User: Arginine stands out at this site on the target, a YgjP-like metallopeptidase domain-containing protein from Bifidobacteriaceae.

The target: MVEERLVVGPVEVFVTRRRGNRNMYLRVKPPRGRVEVSAPMRASKRSIADFVRSRAEWIHHQREVLLAQGVLLQREILLQGDINQQGNLFQQGESLLQGEGAFNQDRPRLIPVTVWDSRTREEAKTNLRPRVEGILATYRQTIGRQPEMITFRAMTSRWGSCTPATGRIRINLALAAVPDPLVEYVAVHELTHLYERGHGKNFRDRMDLYLPDWRSRRRELNQYSIY

The starting 92-residue minibinder: GFEELEKKYGFMREVLLDFMFGILAKFQDQYDEFEKEGNKKASKKLVKLMKKYEDYIDEVDELGLKANLKEVKKTLKAFYKAFEKIKKEAAQ

Computed backbone of the complex, before any changes:
Amino acid sequence: MVEERLVVGPVEVFVTRRRGNRNMYLRVKPPRGRVEVSAPMRASKRSIADFVRSRAEWIHHQREVLLAQGVLLQREILLQGDINQQGNLFQQGESLLQGEGAFNQDRPRLIPVTVWDSRTREEAKTNLRPRVEGILATYRQTIGRQPEMITFRAMTSRWGSCTPATGRIRINLALAAVPDPLVEYVAVHELTHLYERGHGKNFRDRMDLYLPDWRSRRRELNQYSIY
Amino acid sequence: GFEELEKKYGFMREVLLDFMFGILAKFQDQYDEFEKEGNKKASKKLVKLMKKYEDYIDEVDELGLKANLKEVKKTLKAFYKAFEKIKKEAAQ
Repeated sequence: MVEERLVVGPVEVFVTRRRGNRNMYLRVKPPRGRVEVSAPMRASKRSIADFVRSRAEWIHHQREVLLAQGVLLQREILLQGDINQQGNLFQQGESLLQGEGAFNQDRPRLIPVTVWDSRTREEAKTNLRPRVEGILATYRQTIGRQPEMITFRAMTSRWGSCTPATGRIRINLALAAVPDPLVEYVAVHELTHLYERGHGKNFRDRMDLYLPDWRSRRRELNQYSIY
Repeated sequence: GFEELEKKYGFMREVLLDFMFGILAKFQDQYDEFEKEGNKKASKKLVKLMKKYEDYIDEVDELGLKANLKEVKKTLKAFYKAFEKIKKEAAQ
């Protein structure tokens, strides 16, 4: 296969044309975030550039995730000797090192921005706070317990977390870019941890009571990358 | 350049914060054990430490690129040392 090189804004793109392709496919390839497009034989350079441009935020997100994975490895080397055990940065032992992304152009979803500065953090907080507070108000009677504090943070490995002993809940800023039903799922999940520490039967029974379609929401949320 | 350093530093911050939350989960596991054992004195001490630790997580996040990693490591060691002291005293 012969690769063409294009530059689209700040992004260097390597294009492979394939007979039989009806759609364009974009990958951000580990470890360095090389942007590759697989395109139909007759796709114009302009249409390829437009496709890449329409995915610019997603490409940026994927590249920053690959960078964070490299930083995570460095961090583990630097900190492991001082603190022997770490809390799990991955849900249920899953690794974020598989951050390679490929989107079908028929149903792309924008990935939340993972490069956070003070402005984008504040914009995401302003978006999320009223949405999450509304969810808490909706569930106040049903769930009964309320968190002592909710904070909004950029996190690389989880959509949220709960510390039952202190009553504090943390919500990932990346949720600012996902639909309300998925924010609701994360909020209810973390509220349920005020009662149930693990994800066993008691947790699932409470989730069934609070949010009967939580499994389908979890499946939909799993189609998003945190990073 | 500056842009690369800012991006790298920002990713290190989020990774560091996730690591700090992992330590908090370990403290929560120990709290659960103290509660199972009915050791209210130890669980009460641990909750106080956990609240201070959560406040420190907030401080590190607020500092952002200004956070001094050497000082953060030193402070994390102090929190972990205090945690181990609570466990040791509870075992006596």

How do they meet?

Reply: Mainly through the binder's second and third helices, whose acidic side chains pair with target R121, R153, R168, R170 and R197. All structures and outcomes here are computed rather than measured.

User: What does V15S/I57M do? In helix 2, V15 grazes target A68 and T156; in helix 3, I57 has no steady partner.

Reply: The model finds this variant more likely to bind, so it becomes the reference. The binder sits differently, with S15 free of stable contacts and M57 brushing target R153. The new placement may explain the gain, but neither mutation can be credited alone.

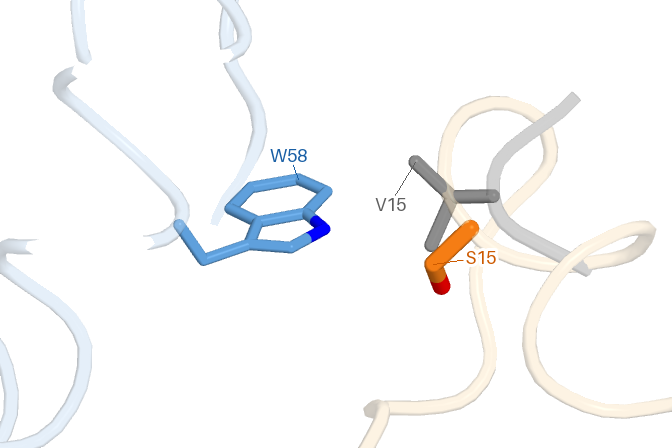
V15S near target W58, with the old side chain gray, the new one orange and target residues blue. Throughout, dashed lines are the polar contacts of just the one model drawn; the description keeps to bonds found in a majority of the models.

User: And L24F/Y31R on that reference? These helix 2 residues rest against target T163 and A165, respectively.

Reply: Binding becomes far less likely, by the model. No reliable placement emerges; perhaps the bulkier ring crowds the threonine, or the added arginine is repelled by the positive site.

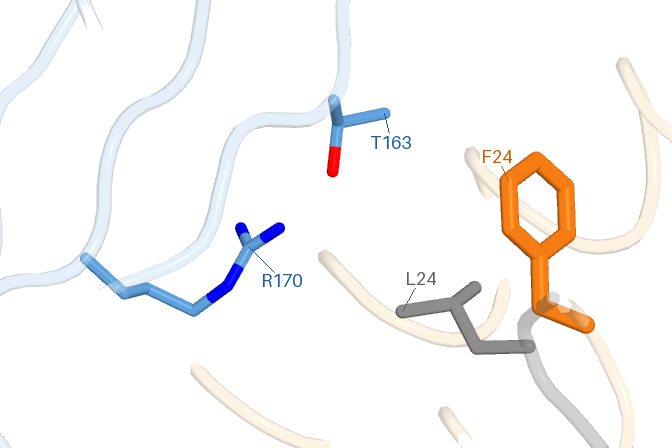
L24F beside target T163 and R170.

User: What about M12Q/D32H? Loop residue M12 has no lasting contact, while D32 forms a salt bridge with target R197.

Reply: This variant is predicted less likely to bind. Q12 grazes target R18, H32 hydrogen-bonds to target R197, and binder Q28 loses its bond to the target's A165 backbone. Giving up the charge pair may loosen this end of helix 2.

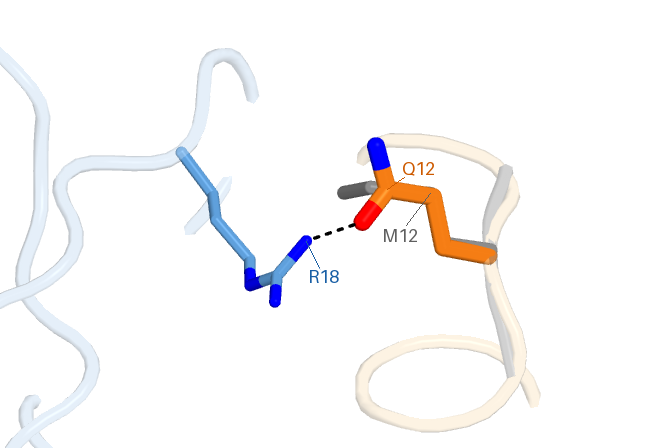
M12Q beside target R18.

User: M12P/D61S? In helix 3, D61 pairs with target R121 and lies against target R153.

Reply: The modelled chance of binding stays about level. P12 makes no steady contact, and S61 hydrogen-bonds to the target's A154 backbone. Binder E62 takes over the salt bridge, which may compensate.

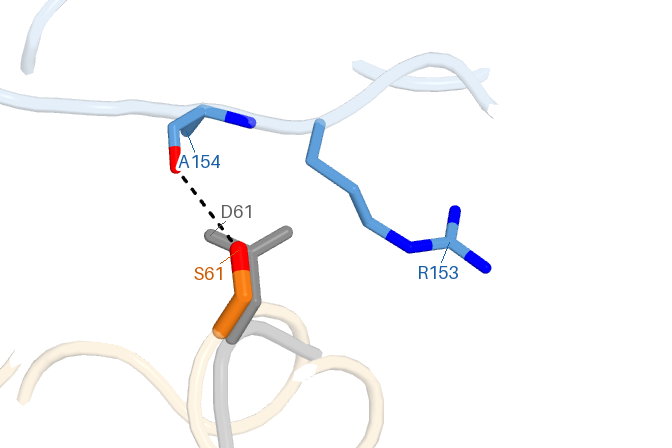
D61S with target R153 and A154.

User: How about E14K/D18N in helix 2? E14 has no stable partner; D18 hydrogen-bonds to target S157 and pairs with target R158.

Reply: The model sees little difference. K14 stays unengaged and N18 only brushes those two residues, so the salt bridge seems dispensable here.

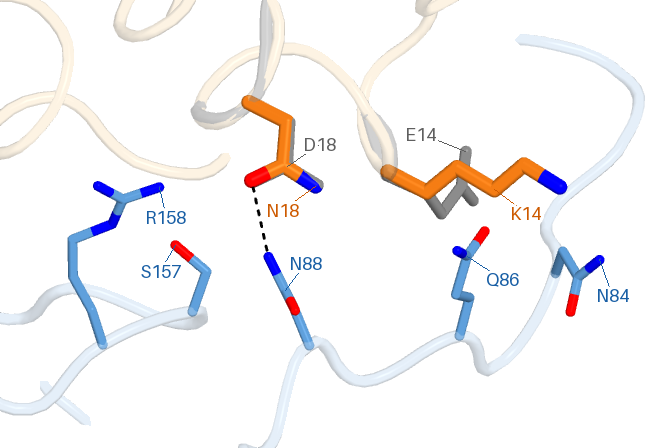
E14K/D18N with target N84, Q86, N88, S157 and R158.

User: A25I/V47A? A25 holds no target contact, and V47, in helix 3, leans on target A165.

Reply: By the model, binding is less likely. I25 finds no partner, and A47 only skims target A165 and T166. The binder shifts and helix 2 loses contacts, including L24 against target T163, possibly because the altered side-chain sizes reseat the helices.

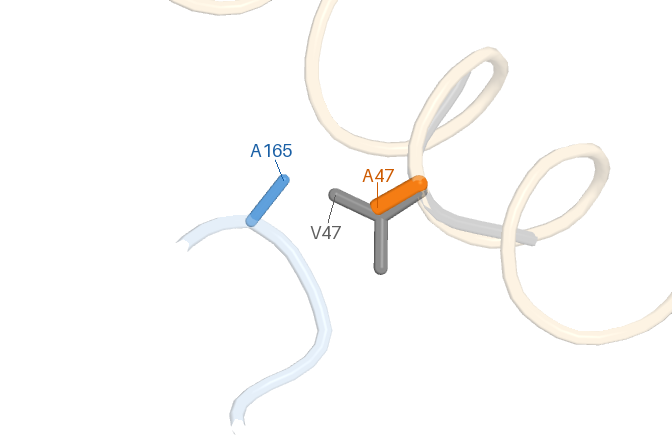
V47A beside target A165.

User: What of V47W/E54Y? Further along helix 3 from V47, E54 hydrogen-bonds to target T163 and T166 and bridges target R168 and R170.

Reply: The predicted likelihood of binding falls sharply, and no trustworthy complex appears. Tyrosine cannot replace the glutamate's charge pairs, though tryptophan may also be too large.

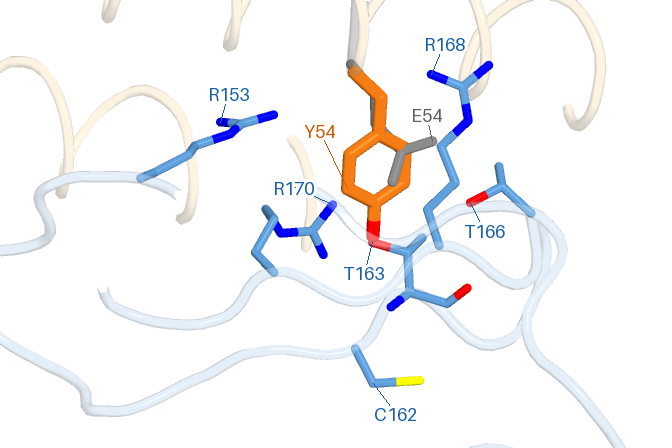
E54Y overlaid on the reference placement, among target T163, T166, R168 and R170.

User: And K8D/A25L? Neither K8, in helix 1, nor A25, in helix 2, steadily touches the target.

Reply: It comes out less likely to bind in the model. D8 remains unpaired, L25 grazes target R197, and binder L24 again leaves target T163. Both variants enlarging A25 share that loss, suggesting that bulk there displaces the helix.

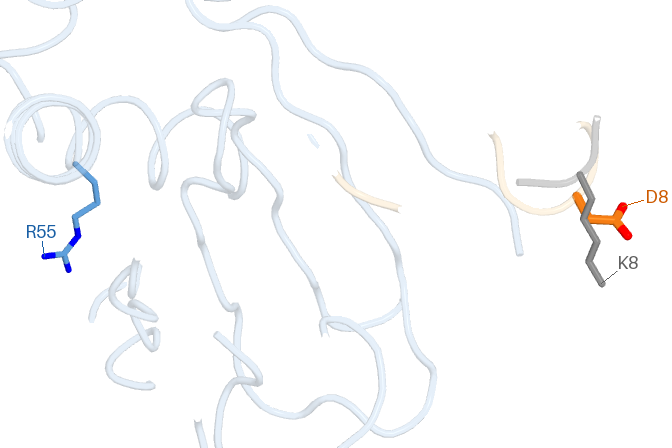
K8D near target R55.

User: K8T/M12W, again at positions without stable contacts?

Reply: Predicted binding is about as likely as before. Neither new residue engages the target, which may be why, although binder D58 and D61 gain contacts with target R153.

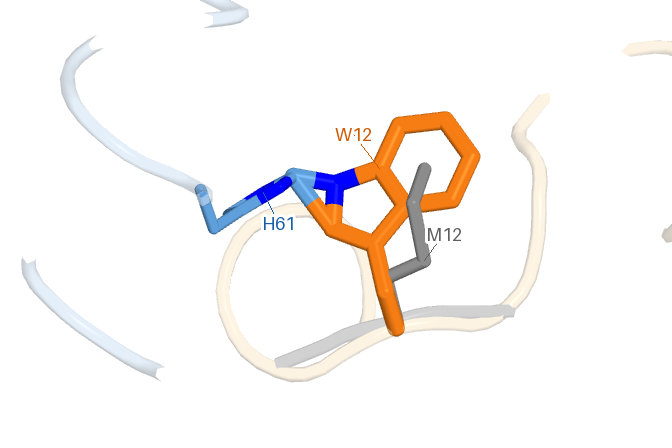
M12W near target H61.

User: What happens with F21E/Q28M in helix 2? F21 lies against target M155, R158, S161 and R170. Q28 touches target P164, A165 and R197, hydrogen-bonding to the alanine's backbone.

Reply: The model makes binding less likely. E21 bonds to target S161 and pairs with target R170, but gives up target M155. M28 keeps the packing without the backbone bond. Those losses may outweigh the new salt bridge.

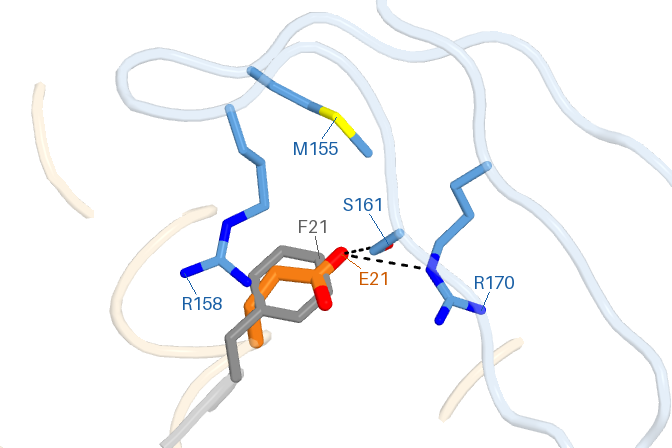
F21E among target M155, R158, S161 and R170.

User: V47H/D61Y? V47 meets target A165, and D61 meets target R121 and R153.

Reply: This pair lowers the computed chance of binding. H47 and Y61 hydrogen-bond to the target backbone at A165 and A154, respectively. That perhaps fails to repay losing D61's salt bridge and binder K51's packing against target R168.

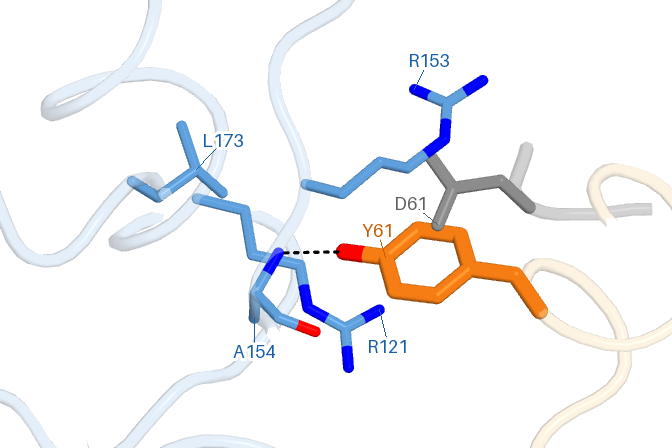
D61Y with target R121, R153, A154 and L173.

User: And E14I/E54F? E14 is unengaged, while E54 holds the target's threonine and arginine cluster.

Reply: The variant is far less likely to bind, by the model, and has no dependable placement. Both variants with an aromatic residue at binder position 54 fare this way, pointing to the glutamate, although neither isolates it.

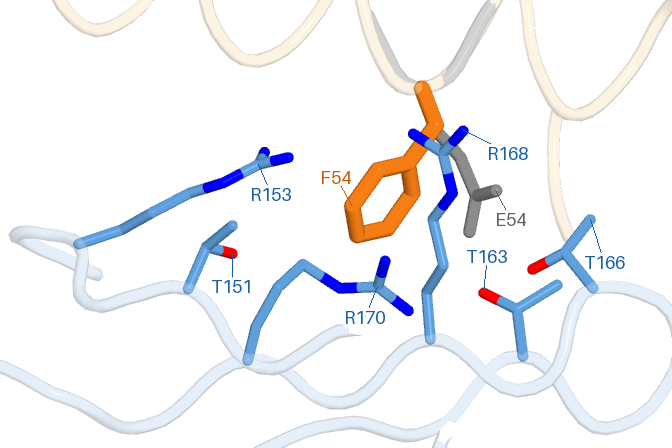
E54F overlaid on the reference placement, among target T163, T166, R168 and R170.

User: L17D/F21I? Both helix 2 residues touch target M155, and F21 also reaches target R158, S161 and R170.

Reply: Binding is predicted to be more likely, and this variant becomes the reference. The binder shifts, with D17 still against target M155 and now hydrogen-bonding to target T156, including its backbone. I21 rests on target R158 alone. The new bonds plausibly anchor this target loop, though the smaller I21 may contribute.

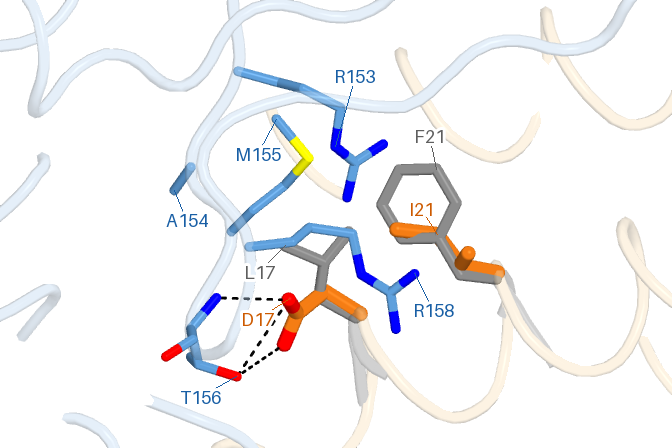
L17D/F21I with target M155, T156 and R158.

User: What about R13Q/E14D? Early in helix 2, R13 lacks a steady partner, and E14 now touches target L72.

Reply: The predicted odds of binding hardly move. Both new residues lie against target Y25, Q13 hydrogen-bonds to target N23, and D14's backbone bonds to target T156. The contacts don't explain why no gain follows.

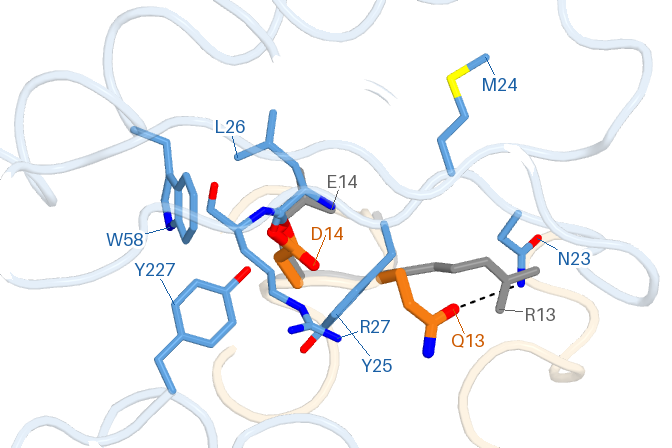
R13Q/E14D near target N23, Y25 and W58.

User: R13Y/D17E? R13 is unengaged, and D17 holds target M155 and T156.

Reply: This one is less likely to bind, according to the model. Y13 meets target N23 and Y25, while E17 pairs with target R153 and drops the bonds to target T156. The longer acid probably fits that loop less well.

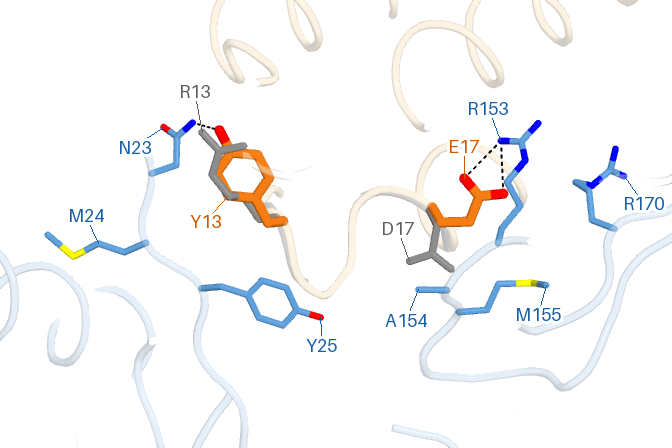
R13Y/D17E with target N23, Y25, R153 and M155.

User: Which design ranks highest overall?

Reply: The one carrying V15S/L17D/F21I/I57M, which the model places confidently and finds far more likely to bind than the start.

Its sequence: GFEELEKKYGFMRESLDDFMIGILAKFQDQYDEFEKEGNKKASKKLVKLMKKYEDYMDEVDELGLKANLKEVKKTLKAFYKAFEKIKKEAAQ

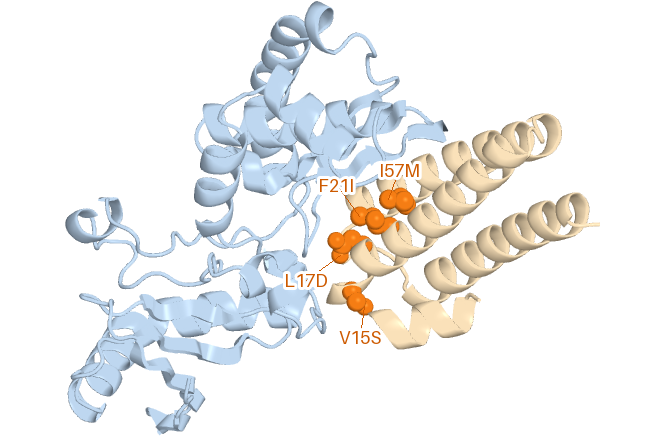
The whole final complex, with the target pale blue, the binder pale orange and side chains differing from the start as orange spheres.

User: What does this target want from a binder?

Reply: The predictions favor an acidic face with well-placed hydrogen bonds. On helix 3, that means E54 against target T163, T166, R168 and R170, with acids nearby for target R121 and R153. On helix 2, they favor a short D17 at target T156 together with I21 against target R158, Q28's amide at the target's A165 backbone, and D32 paired with target R197. Moderately sized hydrophobic residues, L24 and V47, cover target T163 and A165.

They disfavor aromatics at binder position 54, bulk at 25, a longer acid at 17 and the L24F/Y31R pair. Since every mutation comes with a partner, each single-position preference remains an inference.